The binder covers a patch of strands and adjoining loops on a DUF4265 domain-containing protein from Actinomycetota. The strands offer nonpolar valine, isoleucine and leucine side chains, with acidic residues and an arginine nearby.

The target sequence, which may be one domain of the protein: MTGSAQPNPPSPRNPVGNPVLIFLPGCPDCDLTCDPLLAQPSGGDTYRILEVPTESATVGIDDLVIALESDAVLEFVAVIERRCLASFSFHLPGWINRDRFLDQLATTGVASNEVRHRVFMCNASSEEQVHALCDLLNEFRVSARLCDHVTQHWHALSA

The starting design, a helical minibinder of 79 residues: MSEKEKLFRKLQKILQRYIDKGDSEAVEIVKILAKLARAKSKEEREEIKREHREEIERYAEKVKSDKELYEILKKFLEE

This is the structural model for those sequences.
């Protein structure tokens, strides 16, 4: 039975139904053009974010949020439990092998969303993930913008 | 974007900082203000205000030292 170790995977929250879409109306630099986010109902007006947002650092993956119905859609109201610490936004230059970069990106543990060809948003949920992604971007000489989700300030990371 | 939605977005950012510090009353306030900003009619806004005015005013007095937040909360109640 030496190969039968049973590490319990991290349990998902007890889901309260099928995933739904939450609209992000509050982006200061983009009106209602942000893509809606898939989220898991968590009870009452609360939802767990399941995706990396395409443009905004207002929320991040695994955050617990409040959303309220308006005109037959769910619209974001506030974050009540932050699980995501930081967002990275970057363009992968064409001289970098995309598949090799993605293999390395996967080792960092960050959640990623290639929002269009070679344009990425990544969510880091720990300081270790923040550092690992910073190191990877520096190794590949990729410039990025970083936003701390608590302060909501975007700043440049030069490679 | 409507003027009310723009005001809500400013207020949500301010209240988010209070929520991040553990202010559970701010959670309830931001929900009420979202309903006000997104109400379909003036009648609906007035009903929401009637239902929640005391709670919003109580919170505004609690955070009166934050002049930006206080002024925006009062503006929402006045319309």
């Amino acid at each position: 039975m030496t190969g039968s170790a049973q590490p319990n995977p991290p349990s998902p929250r007890n889901p309260v139904g099928n995933p739904v879409l939450i609209f992000l109306p509050g982006c200061p630099d983009c009106d209602l053009t942000c893509d809606p986010l898939l989220a898991q109902p968590s009870g009452g007006d609360t939802y767990r974010i399941l995706e990396v947002p395409t443009e905004s650092a207002t929320v991040g993956i695994d955050d617990l949020v409040i959303a309220l119905e308006s005109d037959a859609v769910l619209e974001f109201v506030a974050v009540i439990e932050r699980r995501c610490l930081a967002s990275f936004s970057f363009h992968l230059p064409g001289w970098i092998n995309r598949d090799r970069f993605l293999d390395q990106l996967a080792t960092t543990g960050v959640a990623s969303n290639e929002v269009r060809h070679r344009v990425f948003m990544c969510n880091a949920s720990s300081e270790e993930q923040v550092h690992a992604l910073c190191d990877l971007l520096n190794e590949f000489r990729v410039s990025a913008r970083l936003c701390d989700h608590v302060t909501q300030h975007w700043h440049a990371l030069s490679a | 974007m409507s003027e009310k939605e723009k005001l809500f977005r400013k207020l949500q950012k301010i209240l988010q900082r209070y929520i991040d510090k553990g202010d559970s009353e701010a959670v309830e306030i931001v929900k009420i203000l979202a309903k006000l900003a997104r109400a379909k009619s003036k009648e609906e806004r007035e009903e929401i205000k009637r239902e929640h005015r005391e709670e919003i005013e109580r919170y505004a007095e609690k955070v009166k030292s934050d002049k930006e937040l206080y002024e925006i909360l009062k503006k929402f109640l006045e319309e």

All structures here are computed, and every verdict on binding is a prediction drawn from a modelled interface, not a measurement.

At the start, the binder's first helix sets Arg9 against a target loop, Gln16 against target Val79 and Asp20 against target Arg82. Its second helix lays Val27, Val30 and Ala34 on the nonpolar strands, while binder Lys31, Arg38 and Lys40 pair with acidic target residues. Each step makes one or more substitutions in the parent sequence, meaning the best binder so far.

## Step 1: Val27

What happens on changing valine 27 to isoleucine? The modelled interaction stays about the same, so the parent sequence is kept. Either side chain reaches from the second helix to target Ile80. Both are branched and nonpolar, and the extra carbon seems to add little.

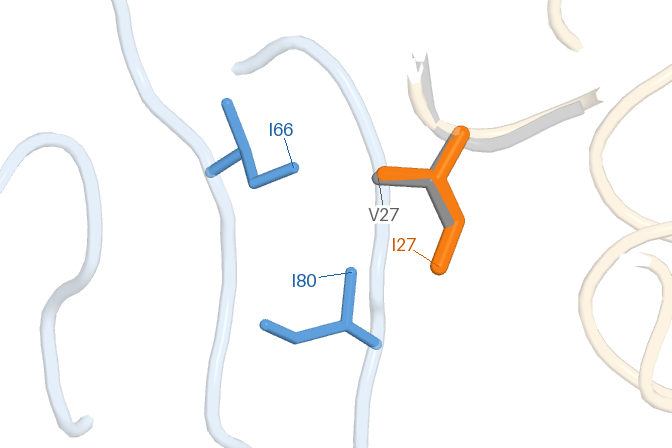
Valine 27 to isoleucine near target Ile66 and Ile80, with the old side chain gray, the new one orange and target residues blue. Throughout, dashed lines are the polar contacts of just the one model drawn; some don't hold up in repeat predictions, and the text doesn't count them.

## Step 2: Ile19, Asp20, Glu28

How does the design fare with isoleucine 19 to valine, aspartate 20 to glutamine and glutamate 28 to alanine? It is a far poorer predicted binder, with no reliable placement on the target. In the parent sequence, Ile19 grazes target residues 78 to 80, Asp20 forms a salt bridge with target Arg82, and Glu28 makes no lasting contact. Losing the charge pair is a plausible cause, though the substitutions cannot be separated.

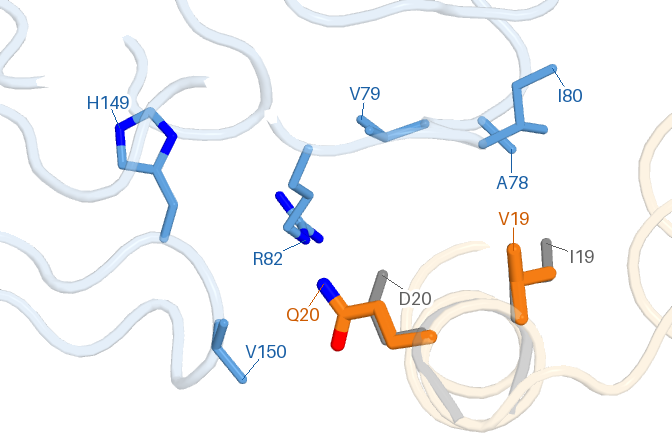
Isoleucine 19 to valine and aspartate 20 to glutamine, overlaid on the earlier pose near target Val79, Ile80 and Arg82.

## Step 3: Phe8, Lys13, Ile19

What about phenylalanine 8 to alanine, lysine 13 to arginine and isoleucine 19 to leucine? The modelled interaction gets much weaker, and no dependable complex emerges. These first-helix residues originally only brush the target, near its Val77, Pro28 and Val79 respectively. Such light contacts do not explain the loss, although removing a large ring might disturb the binder's own packing.

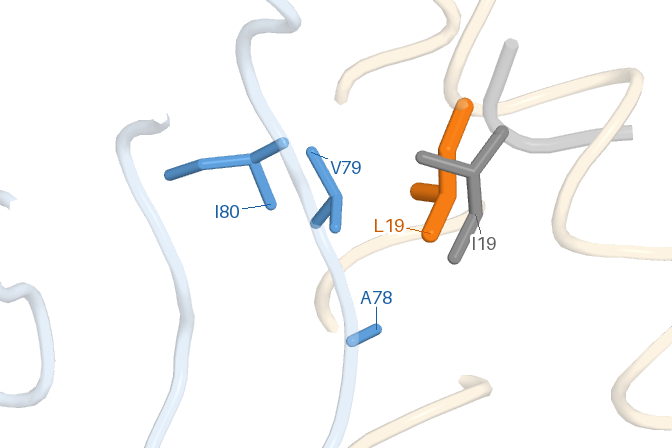
Isoleucine 19 to leucine beside target Ala78, Val79 and Ile80.

## Step 4: Phe8, Val27, Arg38

What follows from phenylalanine 8 to valine, valine 27 to tryptophan and arginine 38 to glutamine? The result is a much poorer predicted binder whose position is uncertain. In the parent sequence, Arg38 rests on target Ser70, pairs with target Glu75 and hydrogen bonds to the backbone of target Phe76. Glutamine lacks its charge, tryptophan may crowd target Ile80, and the Phe8 ring is gone, so any of these could contribute.

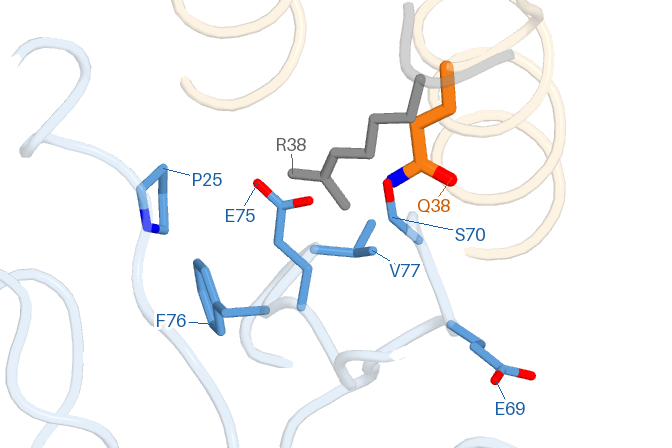
Arginine 38 to glutamine among target Ser70, Glu75 and Phe76.

## Step 5: Gln12

Does changing glutamine 12 to serine matter? Yes, the modelled interaction becomes much weaker. Gln12, on the first helix, skims target Phe76, Val77 and Ala78, whereas serine makes a hydrogen bond to the backbone of target Val77. The contacts leave the loss unexplained, and they show that a new hydrogen bond need not improve a design.

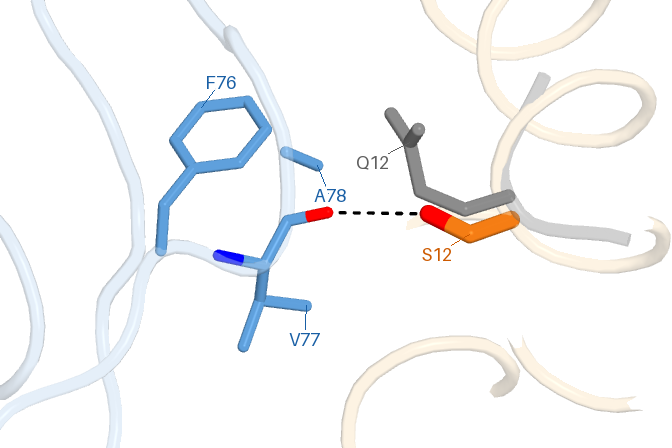
Glutamine 12 to serine next to target Phe76, Val77 and Ala78.

## Step 6: Gln12

And glutamine 12 to glutamate? Predicted binding is essentially unchanged, and the parent sequence stays. Glutamate, similar in size but negatively charged, holds no steady contact with the target, and the binder sits differently. The similar outcome therefore does not show that the original arrangement accepts a charge here.

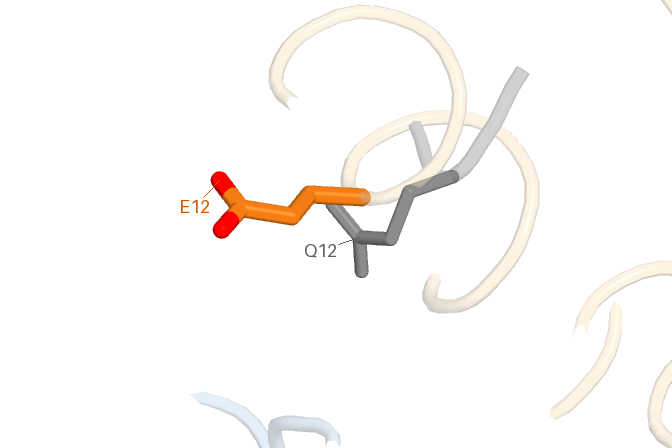
Glutamine 12 to glutamate, with the old binder overlaid on the new pose and no target residue near enough to draw.

## Step 7: Gln16

What does glutamine 16 to tryptophan do? It makes a far poorer predicted binder, without a convincing bound arrangement. Gln16 lies against target Val79 and hydrogen bonds to its backbone. A slim, flexible amide suits exposed backbone on a strand, and a bulky ring probably cannot reproduce that geometry.

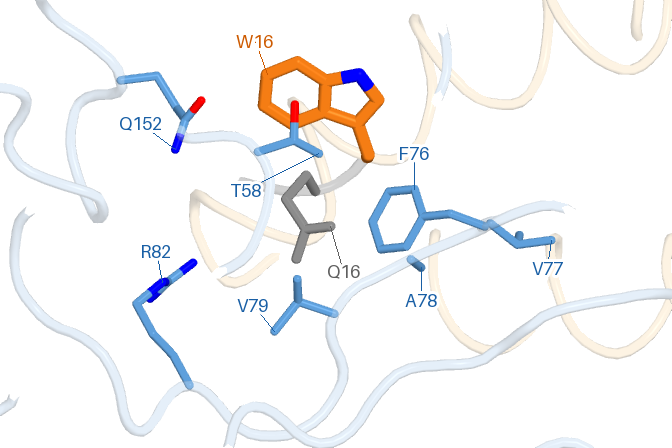
Glutamine 16 to tryptophan near target Ala78, Val79 and Arg82.

## Step 8: Gln12, Arg38, Tyr70

How do glutamine 12 to glycine, arginine 38 to methionine and tyrosine 70 to phenylalanine work together? The modelled interaction is much weaker, and the binder shifts position. Met38 meets target Phe23 and Val73 in place of the arginine's partners, while Gly12 and fourth-helix position 70 have no stable contact. Glycine may loosen the first helix, but its share is not isolated.

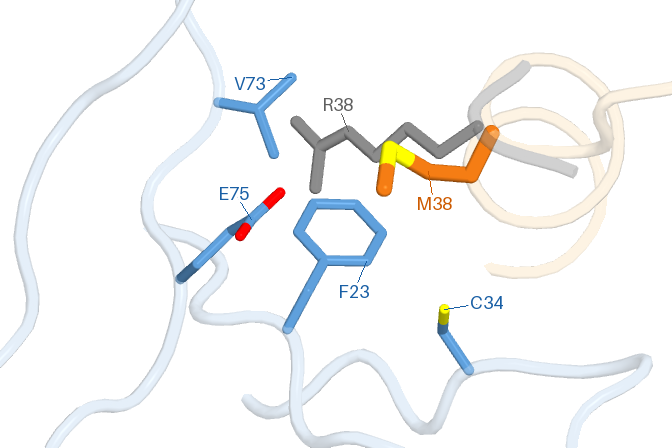
Arginine 38 to methionine near target Phe23, Val73 and Glu75, with the old binder overlaid on the new pose.

## Step 9: Glu5

What is the effect of glutamate 5 to glycine? The design is a poorer predicted binder, so the starting sequence remains the parent. Neither residue holds a contact with the target. The cost may be indirect, since glycine's flexibility tends to destabilize helices and this position lies early in the first one.

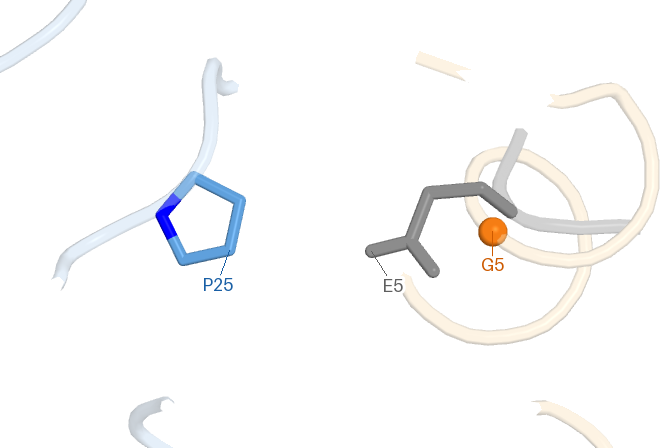
Glutamate 5 to glycine, shown with target Pro25.

## Step 10: Leu7

What comes of leucine 7 to glutamate? The modelled interaction gets stronger, and this variant becomes the parent sequence. Position 7, in the first helix, has no lasting target contact in either form, but binder Met1 now settles against target Pro25. The substitution may adjust how the start of the helix sits, though the new contact need not be the cause.

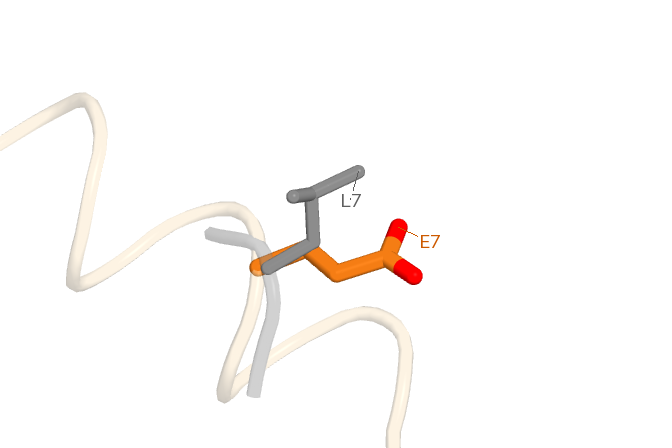
Leucine 7 to glutamate, with no target residue close enough to show.

## Step 11: Met1, Ile19, Lys40

With Glu7 carried forward, what do methionine 1 to tryptophan, isoleucine 19 to methionine and lysine 40 to tyrosine bring? They give a much poorer predicted binder that cannot be placed with confidence. Beforehand, Met1 touches target Pro25 and Gly26, Ile19 grazes a strand, and loop residue Lys40 pairs with target Asp71. Added bulk or the lost salt bridge could be responsible.

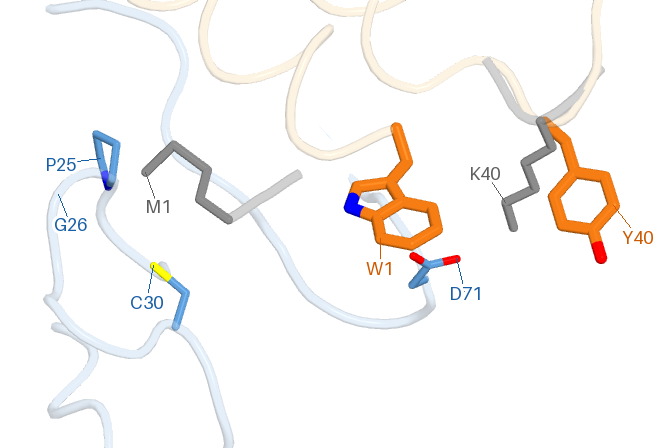
Methionine 1 to tryptophan and lysine 40 to tyrosine, overlaid on the earlier pose near target Pro25, Gly26 and Asp71.

## Step 12: Glu5, Lys31, Lys40

Where do glutamate 5 to aspartate, lysine 31 to glutamine and lysine 40 to glutamine lead? The modelled interaction gets far weaker. Gln31 still leans on target Ile66 and Gln40 just reaches target Asp71, but the salt bridges to target Asp45 and Asp71 are gone. Asp5 avoids the close approach of Glu5 to the like-charged target Glu75. Any relief seems outweighed, perhaps by the missing charge pairs or by aspartate's poorer fit in a helix.

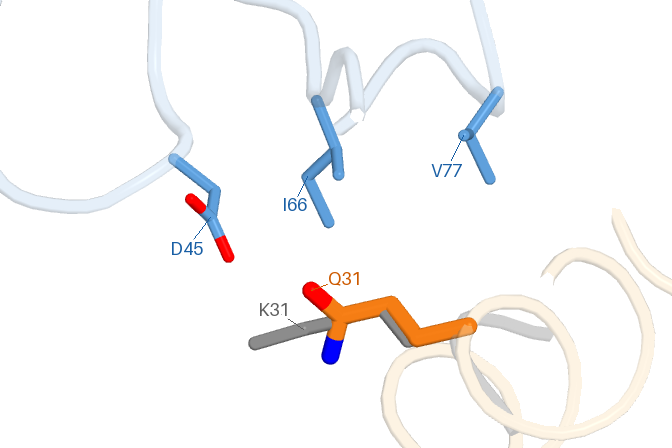
Lysine 31 to glutamine among target Asp45, Ile66 and Val77.

## Step 13: Phe8

How much difference does phenylalanine 8 to tyrosine make? The added hydroxyl yields a far poorer predicted binder. Both rings only brush target Val77. Elsewhere, binder Gln12 gains a hydrogen bond to that residue's backbone, binder Met1 leaves target Pro25, and binder Glu5 moves away from target Glu75. These mixed changes suggest a shifted first helix without clearly explaining so large a loss.

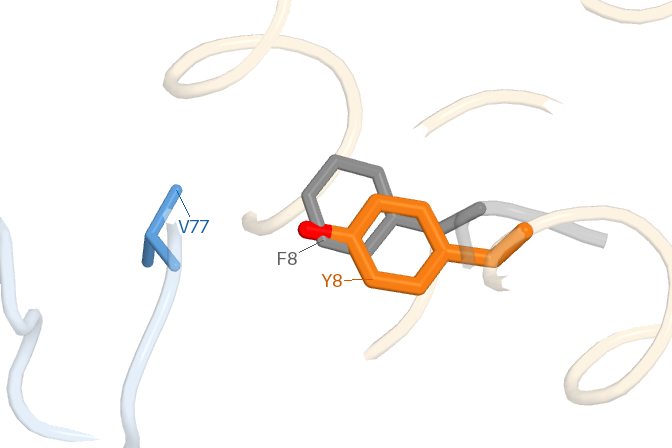
Phenylalanine 8 to tyrosine beside target Val77.

## Step 14: Gln16

What happens with glutamine 16 to leucine? The modelled interaction weakens greatly, leaving no trustworthy placement. Leucine is close to glutamine in size, but its side chain cannot hydrogen bond to the backbone of target Val79. Taken with the tryptophan result, this points to a need for the amide itself.

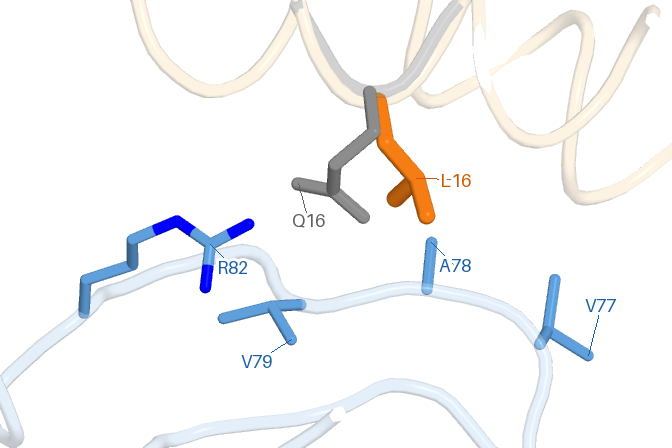
Glutamine 16 to leucine, overlaid on the earlier pose near target Val77, Ala78, Val79 and Arg82.

## Step 15: Val27

How does valine 27 to isoleucine fare alongside Glu7? It is again neither a better nor a poorer predicted binder, and valine stays. Contact with target Ile80 persists, so this nonpolar site appears to accept either side chain.

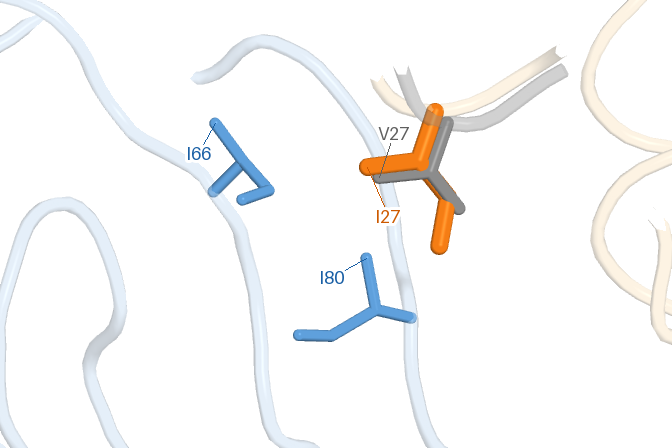
Valine 27 to isoleucine, shown with target Ile66 and Ile80.

## Step 16: Arg38

What results from arginine 38 to leucine alone? The modelled interaction holds roughly level, and the parent sequence is retained. Leucine trades the salt bridge to target Glu75 and the hydrogen bond to target Phe76 for packing against target Leu68 and Ser70. Binder Met1 and Lys35 also lose their contacts with target Pro25 and Leu68, respectively. The new packing may compensate, which suggests that the charge at position 38 is replaceable.

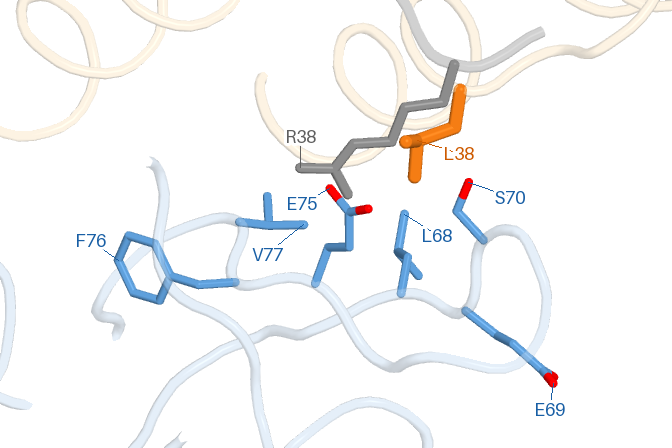
Arginine 38 to leucine among target Leu68, Ser70, Glu75 and Phe76.

## Step 17: Lys31, Arg45, Lys67

What do lysine 31 to methionine, arginine 45 to isoleucine and lysine 67 to proline produce? A better predicted binder results, and all three enter the parent sequence. Met31 gives up the salt bridge but lies against target Asp45, Ile66 and Leu68, a largely nonpolar spot that should suit its flexible side chain. Binder positions 45 and 67, in the third and fourth helices, stay out of steady contact.

Meanwhile, binder Arg38 gains contact with target Ser70 and loses its hydrogen bond to target Phe76, and binder Met1 and Lys35 leave target Pro25 and Leu68. Met31 offers the most direct explanation, but the gain belongs to the three substitutions together.

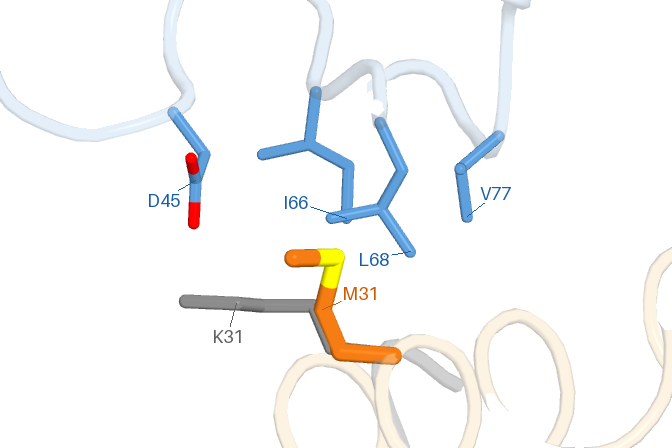
Lysine 31 to methionine among target Asp45, Ile66, Leu68 and Val77.

## Step 18: Gln16

How does the new parent sequence respond to glutamine 16 to leucine? It becomes a far poorer predicted binder with no reliable bound position, so glutamine stays. As before, the likely cause is the loss of its hydrogen bond to the backbone of target Val79.

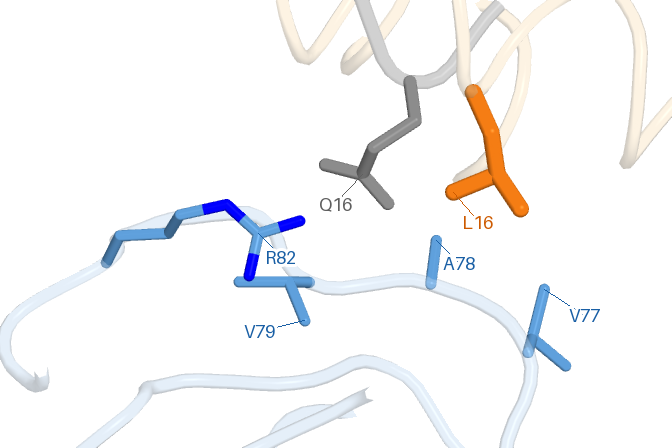
Glutamine 16 to leucine, superimposed on the earlier pose beside target Ala78, Val79 and Arg82.

## The resulting design

The best design overall is: MSEKEKEFRKLQKILQRYIDKGDSEAVEIVMILAKLARAKSKEEIEEIKREHREEIERYAEKVKSDPELYEILKKFLEE

It carries leucine 7 to glutamate, lysine 31 to methionine, arginine 45 to isoleucine and lysine 67 to proline. It is a far better predicted binder than the start, with a confidently modelled interface.

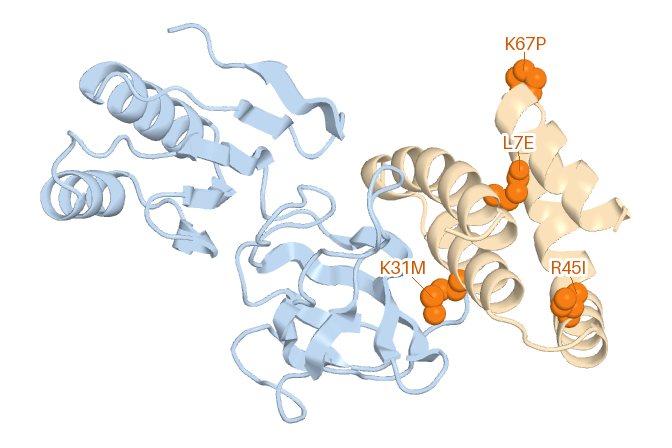
The whole final complex, with the target pale blue, the binder pale orange and side chains that differ from the start as orange spheres.

What does this target want from a binder? The predictions favor nonpolar side chains over its strands: binder Val30 and Ala34 on target Val77, and valine or isoleucine at position 27 on target Ile80. The best design also has Met31 across target Ile66 and Leu68. Backbone hydrogen bonds accompany this packing, from binder Arg9 to target Phe76 and Val77, and from binder Gln16 to target Val79, where the case for glutamine is especially clear.

Around these, the favored design pairs binder Asp20 with target Arg82, binder Lys40 with target Asp71, and binder Arg38 with target Glu75. Leucine serves about as well at 38, while positions 20 and 40 are tested only alongside other substitutions. In the binder's first helix, the predictions argue against leucine or tryptophan at 16, serine at 12, tyrosine at 8 and glycine at 5, so even positions with little direct contact deserve care.